# Two Helices Against a DUF5615 Protein: Working Through the Substitutions

The target is a bacterial DUF5615 domain-containing protein, and the binder is a minibinder of 64 residues.

Target sequence: MKVYLDDDMDSNVLIGLLEKAGHKVVSPRAAGTRGQTDENHLRYAAEQGFVLLTANAVDFIELHQQWMSRRETHHGILIVYRENNPVQDMTLQEIAQAITRVERSGLGLENSYQNLNFWRGGGQA

Starting binder: SEILELAAEFQEREMSKFAKEYKKMKKKIKKSGGSKKEKKKLKAFFQKLMFRYFKKFQKFLKKQ

Predicted structure:
Amino acid sequence: MKVYLDDDMDSNVLIGLLEKAGHKVVSPRAAGTRGQTDENHLRYAAEQGFVLLTANAVDFIELHQQWMSRRETHHGILIVYRENNPVQDMTLQEIAQAITRVERSGLGLENSYQNLNFWRGGGQA
Amino acid sequence: SEILELAAEFQEREMSKFAKEYKKMKKKIKKSGGSKKEKKKLKAFFQKLMFRYFKKFQKFLKKQ
């Protein structure tokens, strides 16, 4: 899968795990988009053919709705839901595994957002 | 399974409602002259609500 990381997911450990799993990854540091707006991140991903990965659920769901109402398109948004609790939150390894499961499922991601936490530990039933 | 697909659609609609309420409250803060700090607190509050709803819903599905 081609994955663009939001600023909050820009981790060398996560990048390494995703690349090891066979994904193509672009970070804001590598793209020169670091510190830009959420919309600029989504636009970069949409223009470059990438699925966007973020932990910023509330802002990206709102942005997605704005884009759909304006008939703008993107290649998908994967949302990691967090509470800053290591017992409840997915590890970086679990995030990378969940992305691989989404890809292997054949689920279409175009113009949608998905709760990546559903794919933790095997994904859909 | 059809149950998990329906559950995902229901959860997606509920997350959309949270995002809409967040947008409404952001506008109220802006109109009242609220700070960036107040907006950050509001965002953190709604993201916690979304996470708590997801965990509660996931637990419910596992019992089925």

Every structure and every outcome here comes from computation; none of it is a laboratory result.

The site combines several surfaces. Target helices supply Ala57, Val58, Asp59, Ile61, Glu62 and Gln65, along with Asn117, Phe118 and Trp119. Strand residues Tyr113 and Asn115 lie in the site too, and loops bring Asn56, Tyr81, Arg82, Glu83 and Gln88. It is therefore partly greasy, partly acidic and partly polar.

In the starting model, two binder helices cover it. On helix 1, binder Met15 and Ala19 meet target Tyr81 and Ile61, while binder Lys26 pairs with target Glu62. On helix 2, binder Lys43 pairs with target Asp59, Met50 sits over Val58, Ile61 and Tyr81, and Phe54 reaches Asn115, Asn117 and Phe118.

Each variant below is compared with the running best, which at first is the starting design.

## Phe51→Val

Q: What happens when the aromatic ring at binder position 51, on helix 2, becomes a small branched side chain?

A: Computed binding goes down sharply, and the running best stays. Phe51 lies against target Tyr81, Arg82, Glu83 and Gln88. The model finds no trustworthy placement for the variant, so Val51's contacts cannot be read. A likely reason is that valine is too small to cover this surface.

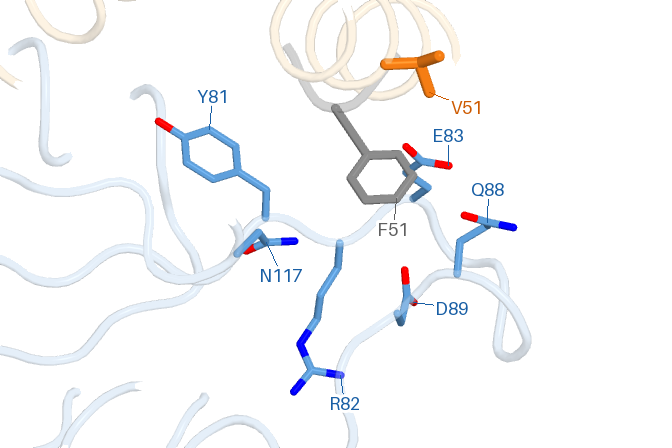
Phe51→Val near target Tyr81, Arg82, Glu83 and Gln88, with the old side chain gray, the new one orange and the target's residues blue. These views use one predicted model apiece and draw its polar contacts as dashes; some don't hold up in repeat predictions, and the text doesn't count them.

## Gln47→Phe

Q: Can binder position 47, on helix 2, trade a polar amide for an aromatic ring?

A: The substitution is strongly disfavored by the calculation and is not carried forward. Gln47 rests on target Asn56 and Val58; with Phe47 the predicted complex is too uncertain to interpret. Phenylalanine is bulkier and lacks the amide, which probably suits a spot beside polar Asn56 poorly.

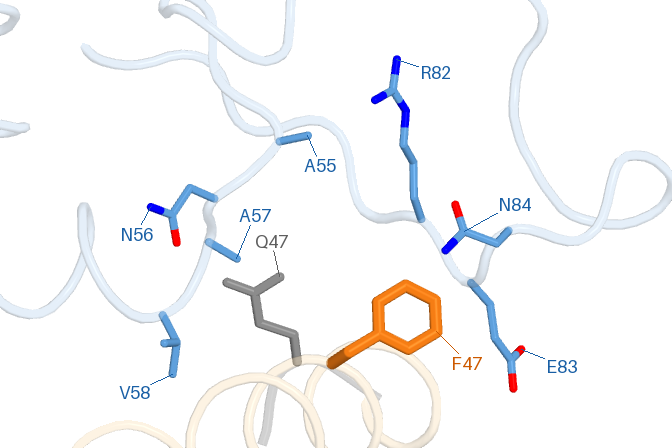
Gln47→Phe, with the variant laid onto the earlier design's pose, near target Ala55, Asn56, Ala57 and Val58.

## Phe54→Met

Q: What if the ring at binder position 54, on helix 2, becomes a flexible, unbranched side chain?

A: The modelled interaction gets stronger, by a plain margin, and this variant becomes the running best. Phe54 touches target Asn115, Asn117 and Phe118, whereas Met54 keeps only Asn117. Elsewhere, binder Gln47 now hydrogen-bonds to the backbone of target Ala55, and binder Met50 reaches Ala57. Perhaps the slimmer methionine lets its neighbors settle closer, which would offset the contacts it gives up.

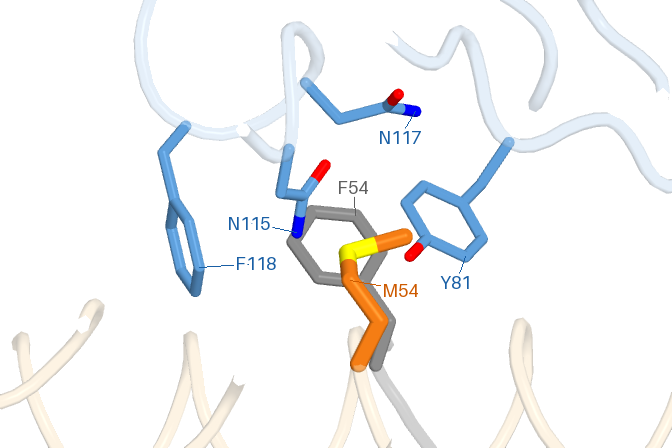
Phe54→Met near target Tyr81, Asn115, Asn117 and Phe118.

## Leu4→Phe

Q: Does a larger, aromatic side chain help at binder position 4, near the start of helix 1?

A: By the model, this variant is far less likely to bind, so Met54 stays in a running best that still has Leu4. There, Leu4 lies against target Trp119. No reliable pose emerges for Phe4. The added bulk may not fit while the rest of the helix is unchanged.

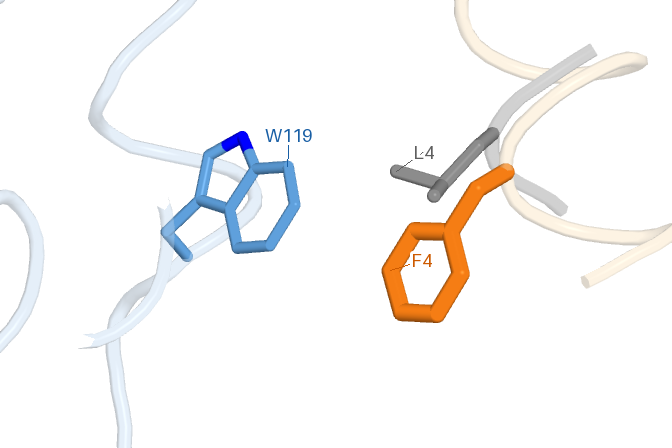
Leu4→Phe, with the variant laid onto the earlier design's pose, near target Trp119.

## Met50→Phe

Q: Can binder position 50, in the middle of helix 2, take a rigid ring in place of methionine?

A: Computed binding drops a long way, and the substitution is left behind. Met50 fits among target Ala57, Val58, Ile61 and Tyr81. With Phe50, the model cannot settle the complex. A stiff ring probably adapts less well than methionine to this crowded greasy patch.

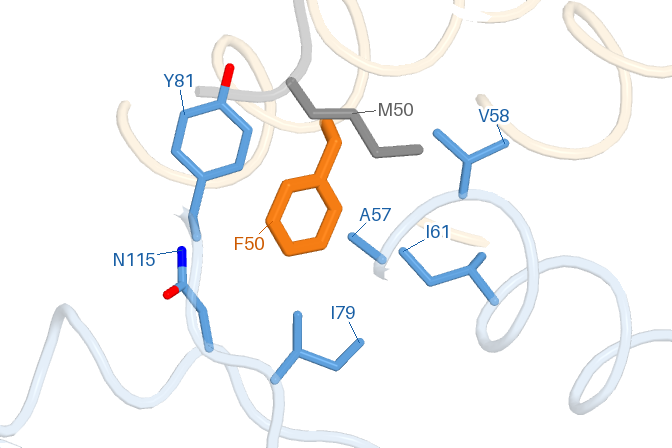
Met50→Phe near target Ala57, Val58, Ile61 and Tyr81.

## Leu4→Phe with Glu12→Ile

Q: How does Phe4 fare when binder position 12, also on helix 1, changes from acidic to greasy?

A: The pair is heavily disfavored by the calculation, and the running best is unchanged. Leu4 meets target Trp119, while Glu12 only grazes Tyr113. Neither replacement has a dependable position. Phe4 alone has already scored poorly in this background, so the effect of Ile12 cannot be separated out.

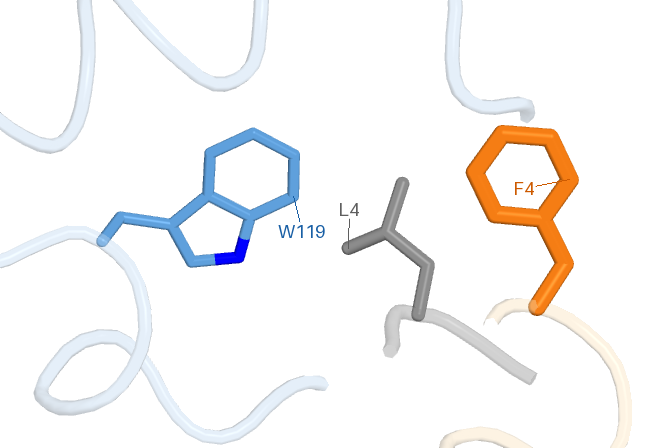
Leu4→Phe from the paired variant, laid onto the earlier design's pose, near target Trp119.

## Gln47→Phe, with Met54 in place

Q: Now that binder position 54 is methionine, is phenylalanine tolerated at position 47?

A: The modelled interaction again becomes much weaker, and Gln47 is kept. In this background its side chain hydrogen-bonds to the backbone of target Ala55, Ala57 and Val58, and also rests on Val58. The Phe47 model is not clear enough to show what replaces them. Phenylalanine's side chain cannot make those hydrogen bonds, a plausible reason for the loss.

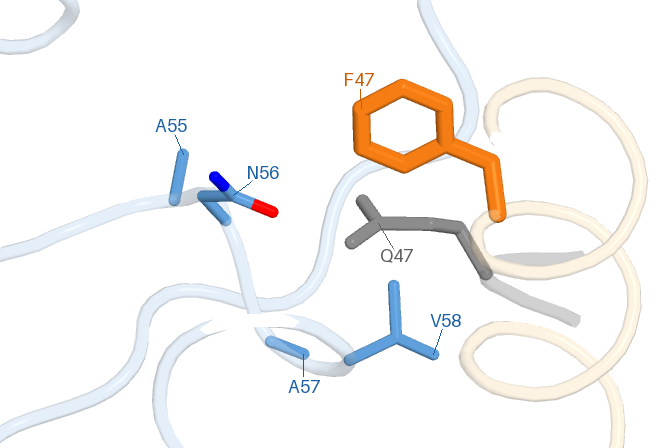
Gln47→Phe, with the variant laid onto the earlier design's pose, near target Ala55, Asn56, Ala57 and Val58.

## Ala19→Thr with Lys20→Thr

Q: What do two threonines do side by side on helix 1?

A: Computed binding goes down plainly, though not drastically, and neither substitution is kept. Thr19 holds target Ile61 and adds Val58, but Thr20 loses Lys20's slight touch on Gln65. Farther off, binder Met50 lets go of Ile61 and binder Phe57 lets go of Phe118. Thr19's extra bulk may shift the helices slightly, but the two substitutions are not tested apart.

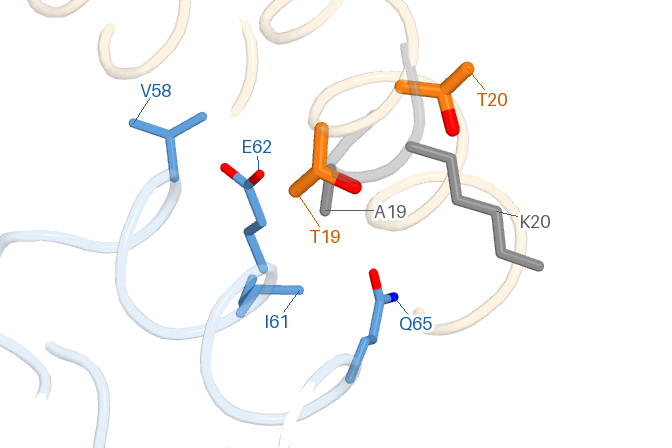
Ala19→Thr and Lys20→Thr near target Val58, Ile61, Glu62 and Gln65.

## Tyr22→Phe with Phe57→Thr

Q: What if helix 1 loses a hydroxyl at binder position 22 and helix 2 loses a ring at position 57?

A: This variant is much less likely to bind, by the model, and is dropped. Tyr22 rests on target Val58 and hydrogen-bonds to Asp59; Phe57 covers Phe118. The new pose is too doubtful to list contacts. Phe22 cannot make the tyrosine's hydrogen bond, and Thr57 offers less greasy surface, so either could contribute.

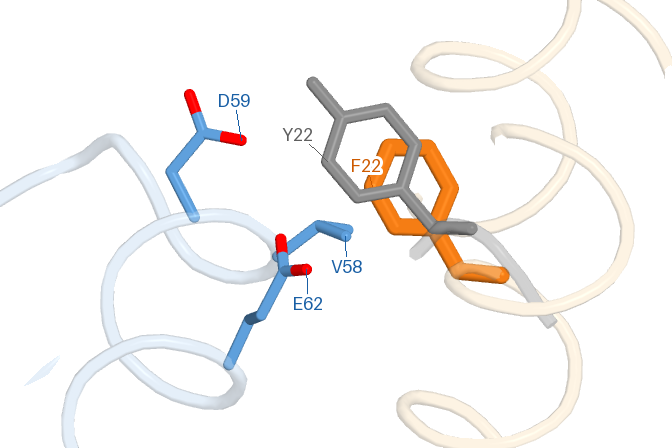
Tyr22→Phe near target Val58, Asp59 and Glu62.

## Leu4→Phe with Ala8→Leu and Gln58→Met

Q: Does Phe4 work with more greasy bulk at binder positions 8 and 58?

A: The trio is strongly disfavored by the calculation, and the running best stands. Leu4 meets target Trp119, Ala8 has no lasting contact, and Gln58's side chain hydrogen-bonds to the backbone of Asn117 while resting on Phe118. The model gives no firm placement for the replacements. Met58 cannot replace that hydrogen bond, but the share of each substitution is unknown.

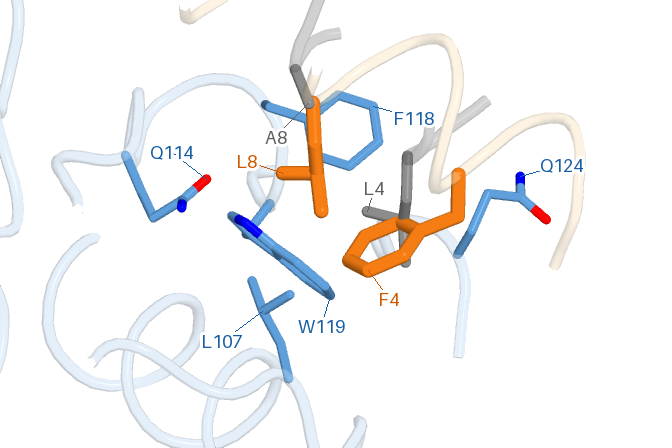
Leu4→Phe and Ala8→Leu near target Phe118, Trp119 and Gln124.

## Leu4→Phe with Gln11→Asn and Ser16→Asp

Q: And if Phe4 comes with a shorter amide at binder position 11 and an acid at position 16, all on helix 1?

A: Computed binding goes up plainly, and all three substitutions join the running best. Phe4 now covers target Phe118, Trp119 and Gln124, where Leu4 had only Trp119. Asn11 rests on Phe118, while Gln11 merely brushed Tyr113 and Asn115. Asp16 keeps Ser16's hydrogen bonds to Gln65 and Tyr113, adds one from its backbone to Gln65, and lies against Tyr113. Binder Met54 also gains Tyr81. The broader aromatic contact of Phe4 may help, but only the combination is shown to.

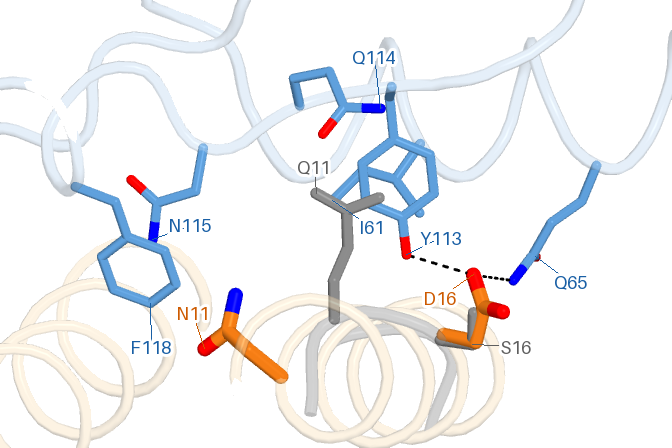
Gln11→Asn and Ser16→Asp near target Gln65, Tyr113, Asn115 and Phe118.

## Asp16→Asn with Lys43→Pro and Phe51→Leu

Q: What follows when the new acid turns neutral, a helix 2 lysine becomes proline, and position 51 becomes leucine?

A: The modelled interaction weakens severely, and none of the three is kept. Asp16 bonds with target Gln65 and Tyr113, Lys43 forms a salt bridge with Asp59 and a hydrogen bond to Asn56, and Phe51 covers Tyr81, Arg82, Glu83 and Gln88. No credible new arrangement appears. Proline is a likely contributor, since it disrupts helices and carries no charge for Asp59, though the blame cannot be divided.

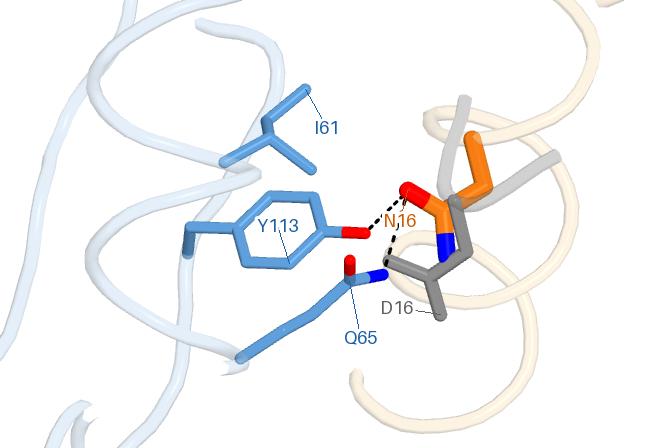
Asp16→Asn near target Ile61, Gln65 and Tyr113.

## Lys55→Asn

Q: Does it matter if a positive charge at binder position 55, on helix 2, becomes a short neutral amide?

A: By the model it matters a great deal: binding is far less likely, and Lys55 stays. Yet both side chains only skim target Gln88. The one listed loss is binder Met50's contact with Ile61, which seems too little to explain so large a drop.

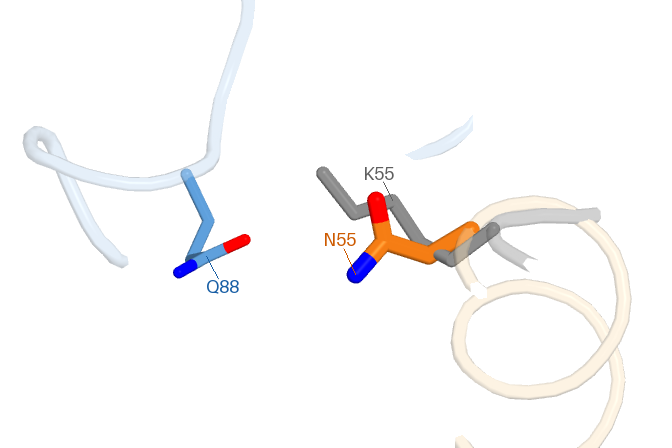
Lys55→Asn near target Gln88.

## Ala7→Val with Ala19→Thr

Q: Can helix 1 carry slightly larger side chains at binder positions 7 and 19?

A: Computed binding falls steeply, and both alanines remain. Ala7 has no steady target contact, while Ala19 sits on target Ile61. The variant's pose is not reliable enough to compare. Thr19 also appears in the weaker threonine pair, so added size and polarity there may be unwelcome, but Val7 is a possible cause as well.

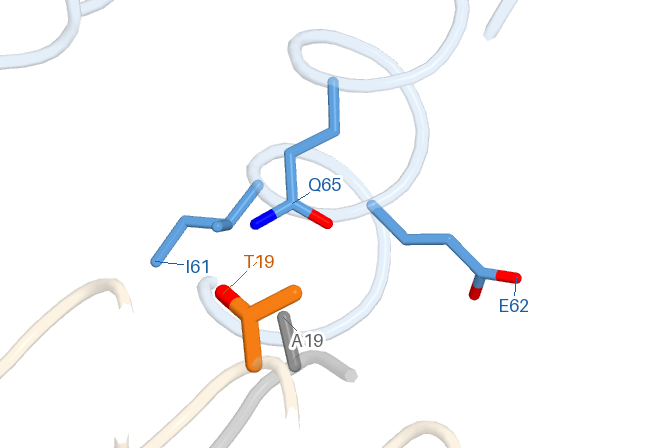
Ala19→Thr, with the variant laid onto the earlier design's pose, near target Ile61, Glu62 and Gln65.

## Ile29→Leu

Q: What does a swap between two greasy side chains of equal size do at binder position 29, late in helix 1?

A: It is strongly disfavored by the calculation, and Ile29 is retained. Neither side chain steadily touches the target, so the contacts offer no explanation.

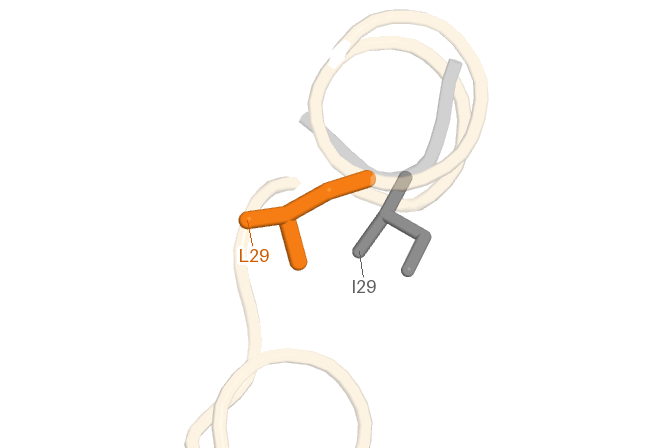
Ile29→Leu, with the old binder laid onto the new pose and no target residue close enough to be drawn.

## Asn11→Lys

Q: Can binder position 11 on helix 1 take a long, charged side chain in place of asparagine?

A: The modelled interaction is much weaker, and Asn11 stays. Asn11 rests on target Phe118; Lys11 only skims Phe118 and Asn115. Binder Met54 gains Asn115, but the prediction does not recover. A long charged chain is probably a poor match for the greasy ring of Phe118.

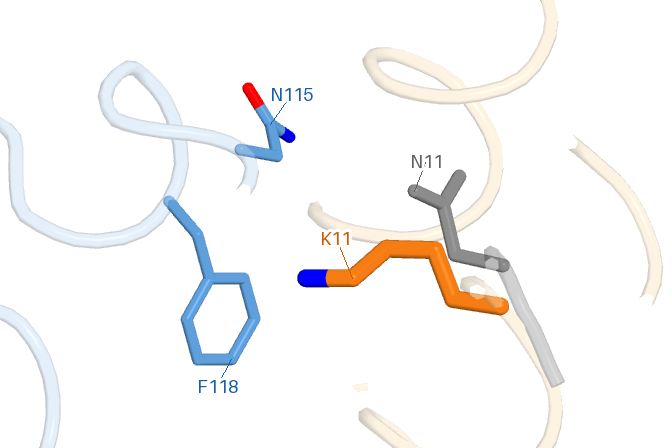
Asn11→Lys near target Asn115 and Phe118.

## Phe51→Tyr with Phe57→Met

Q: What if position 51 keeps its ring but gains a hydroxyl, while position 57 trades its ring for methionine?

A: This variant is plainly more likely to bind, by the model, and both substitutions enter the running best. Tyr51 keeps target Tyr81, Arg82 and Glu83 but loses Gln88. Met57 still covers Phe118. Binder Lys55 now lies near Arg120, a pairing of like charges that would not be expected to help. Tyrosine may suit this mixed polar surface, but the two changes are not tested separately.

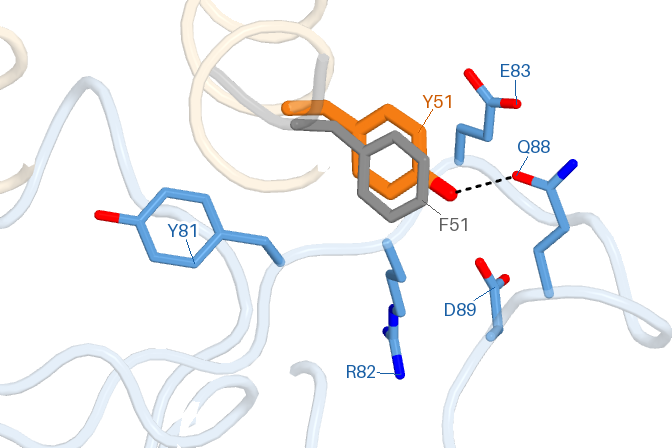
Phe51→Tyr near target Tyr81, Arg82, Glu83 and Gln88.

## The overall best

The last variant is the overall best, and its computed binding is far better than the starting design's. It carries Phe4, Asn11, Asp16, Tyr51, Met54 and Met57.

Final binder: SEIFELAAEFNEREMDKFAKEYKKMKKKIKKSGGSKKEKKKLKAFFQKLMYRYMKKMQKFLKKQ

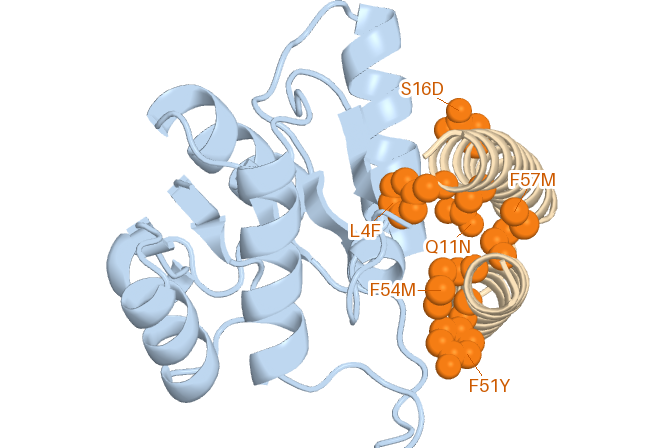
The whole final complex, with the target pale blue, the binder pale orange and the side chains that differ from the start shown as orange spheres.

## What this target wants from a binder

The predictions favor greasy cover over target Phe118 and Trp119. Phe4 supplies it in the final model, but is favored only alongside Asn11 and Asp16. Asn11 suits Phe118 better than lysine does. Met57 also covers Phe118, though its benefit is not separated from Tyr51's.

Around target Val58, Ile61 and Tyr81, flexible Met50 is favored over phenylalanine, and Met54 is the one gain here that comes from a single substitution. Position 19 seems to want small alanine, although threonine is tried there only in company.

Polar partners matter too. Gln47 should keep its amide for the backbone near Ala55 and Val58. Lys43 and Lys26 match the acids Asp59 and Glu62, and Tyr22 hydrogen-bonds to Asp59; keeping these is sensible, though no variant tests any of them alone. At position 51, an aromatic side chain looks best beside Tyr81, Arg82 and Glu83: valine fails alone, and leucine fails in company.

The predictions warn against extra bulk at position 47, a rigid ring at position 50 and a long charge at position 11. They also advise leaving Ile29 and Lys55 alone, even though the contacts do not show why.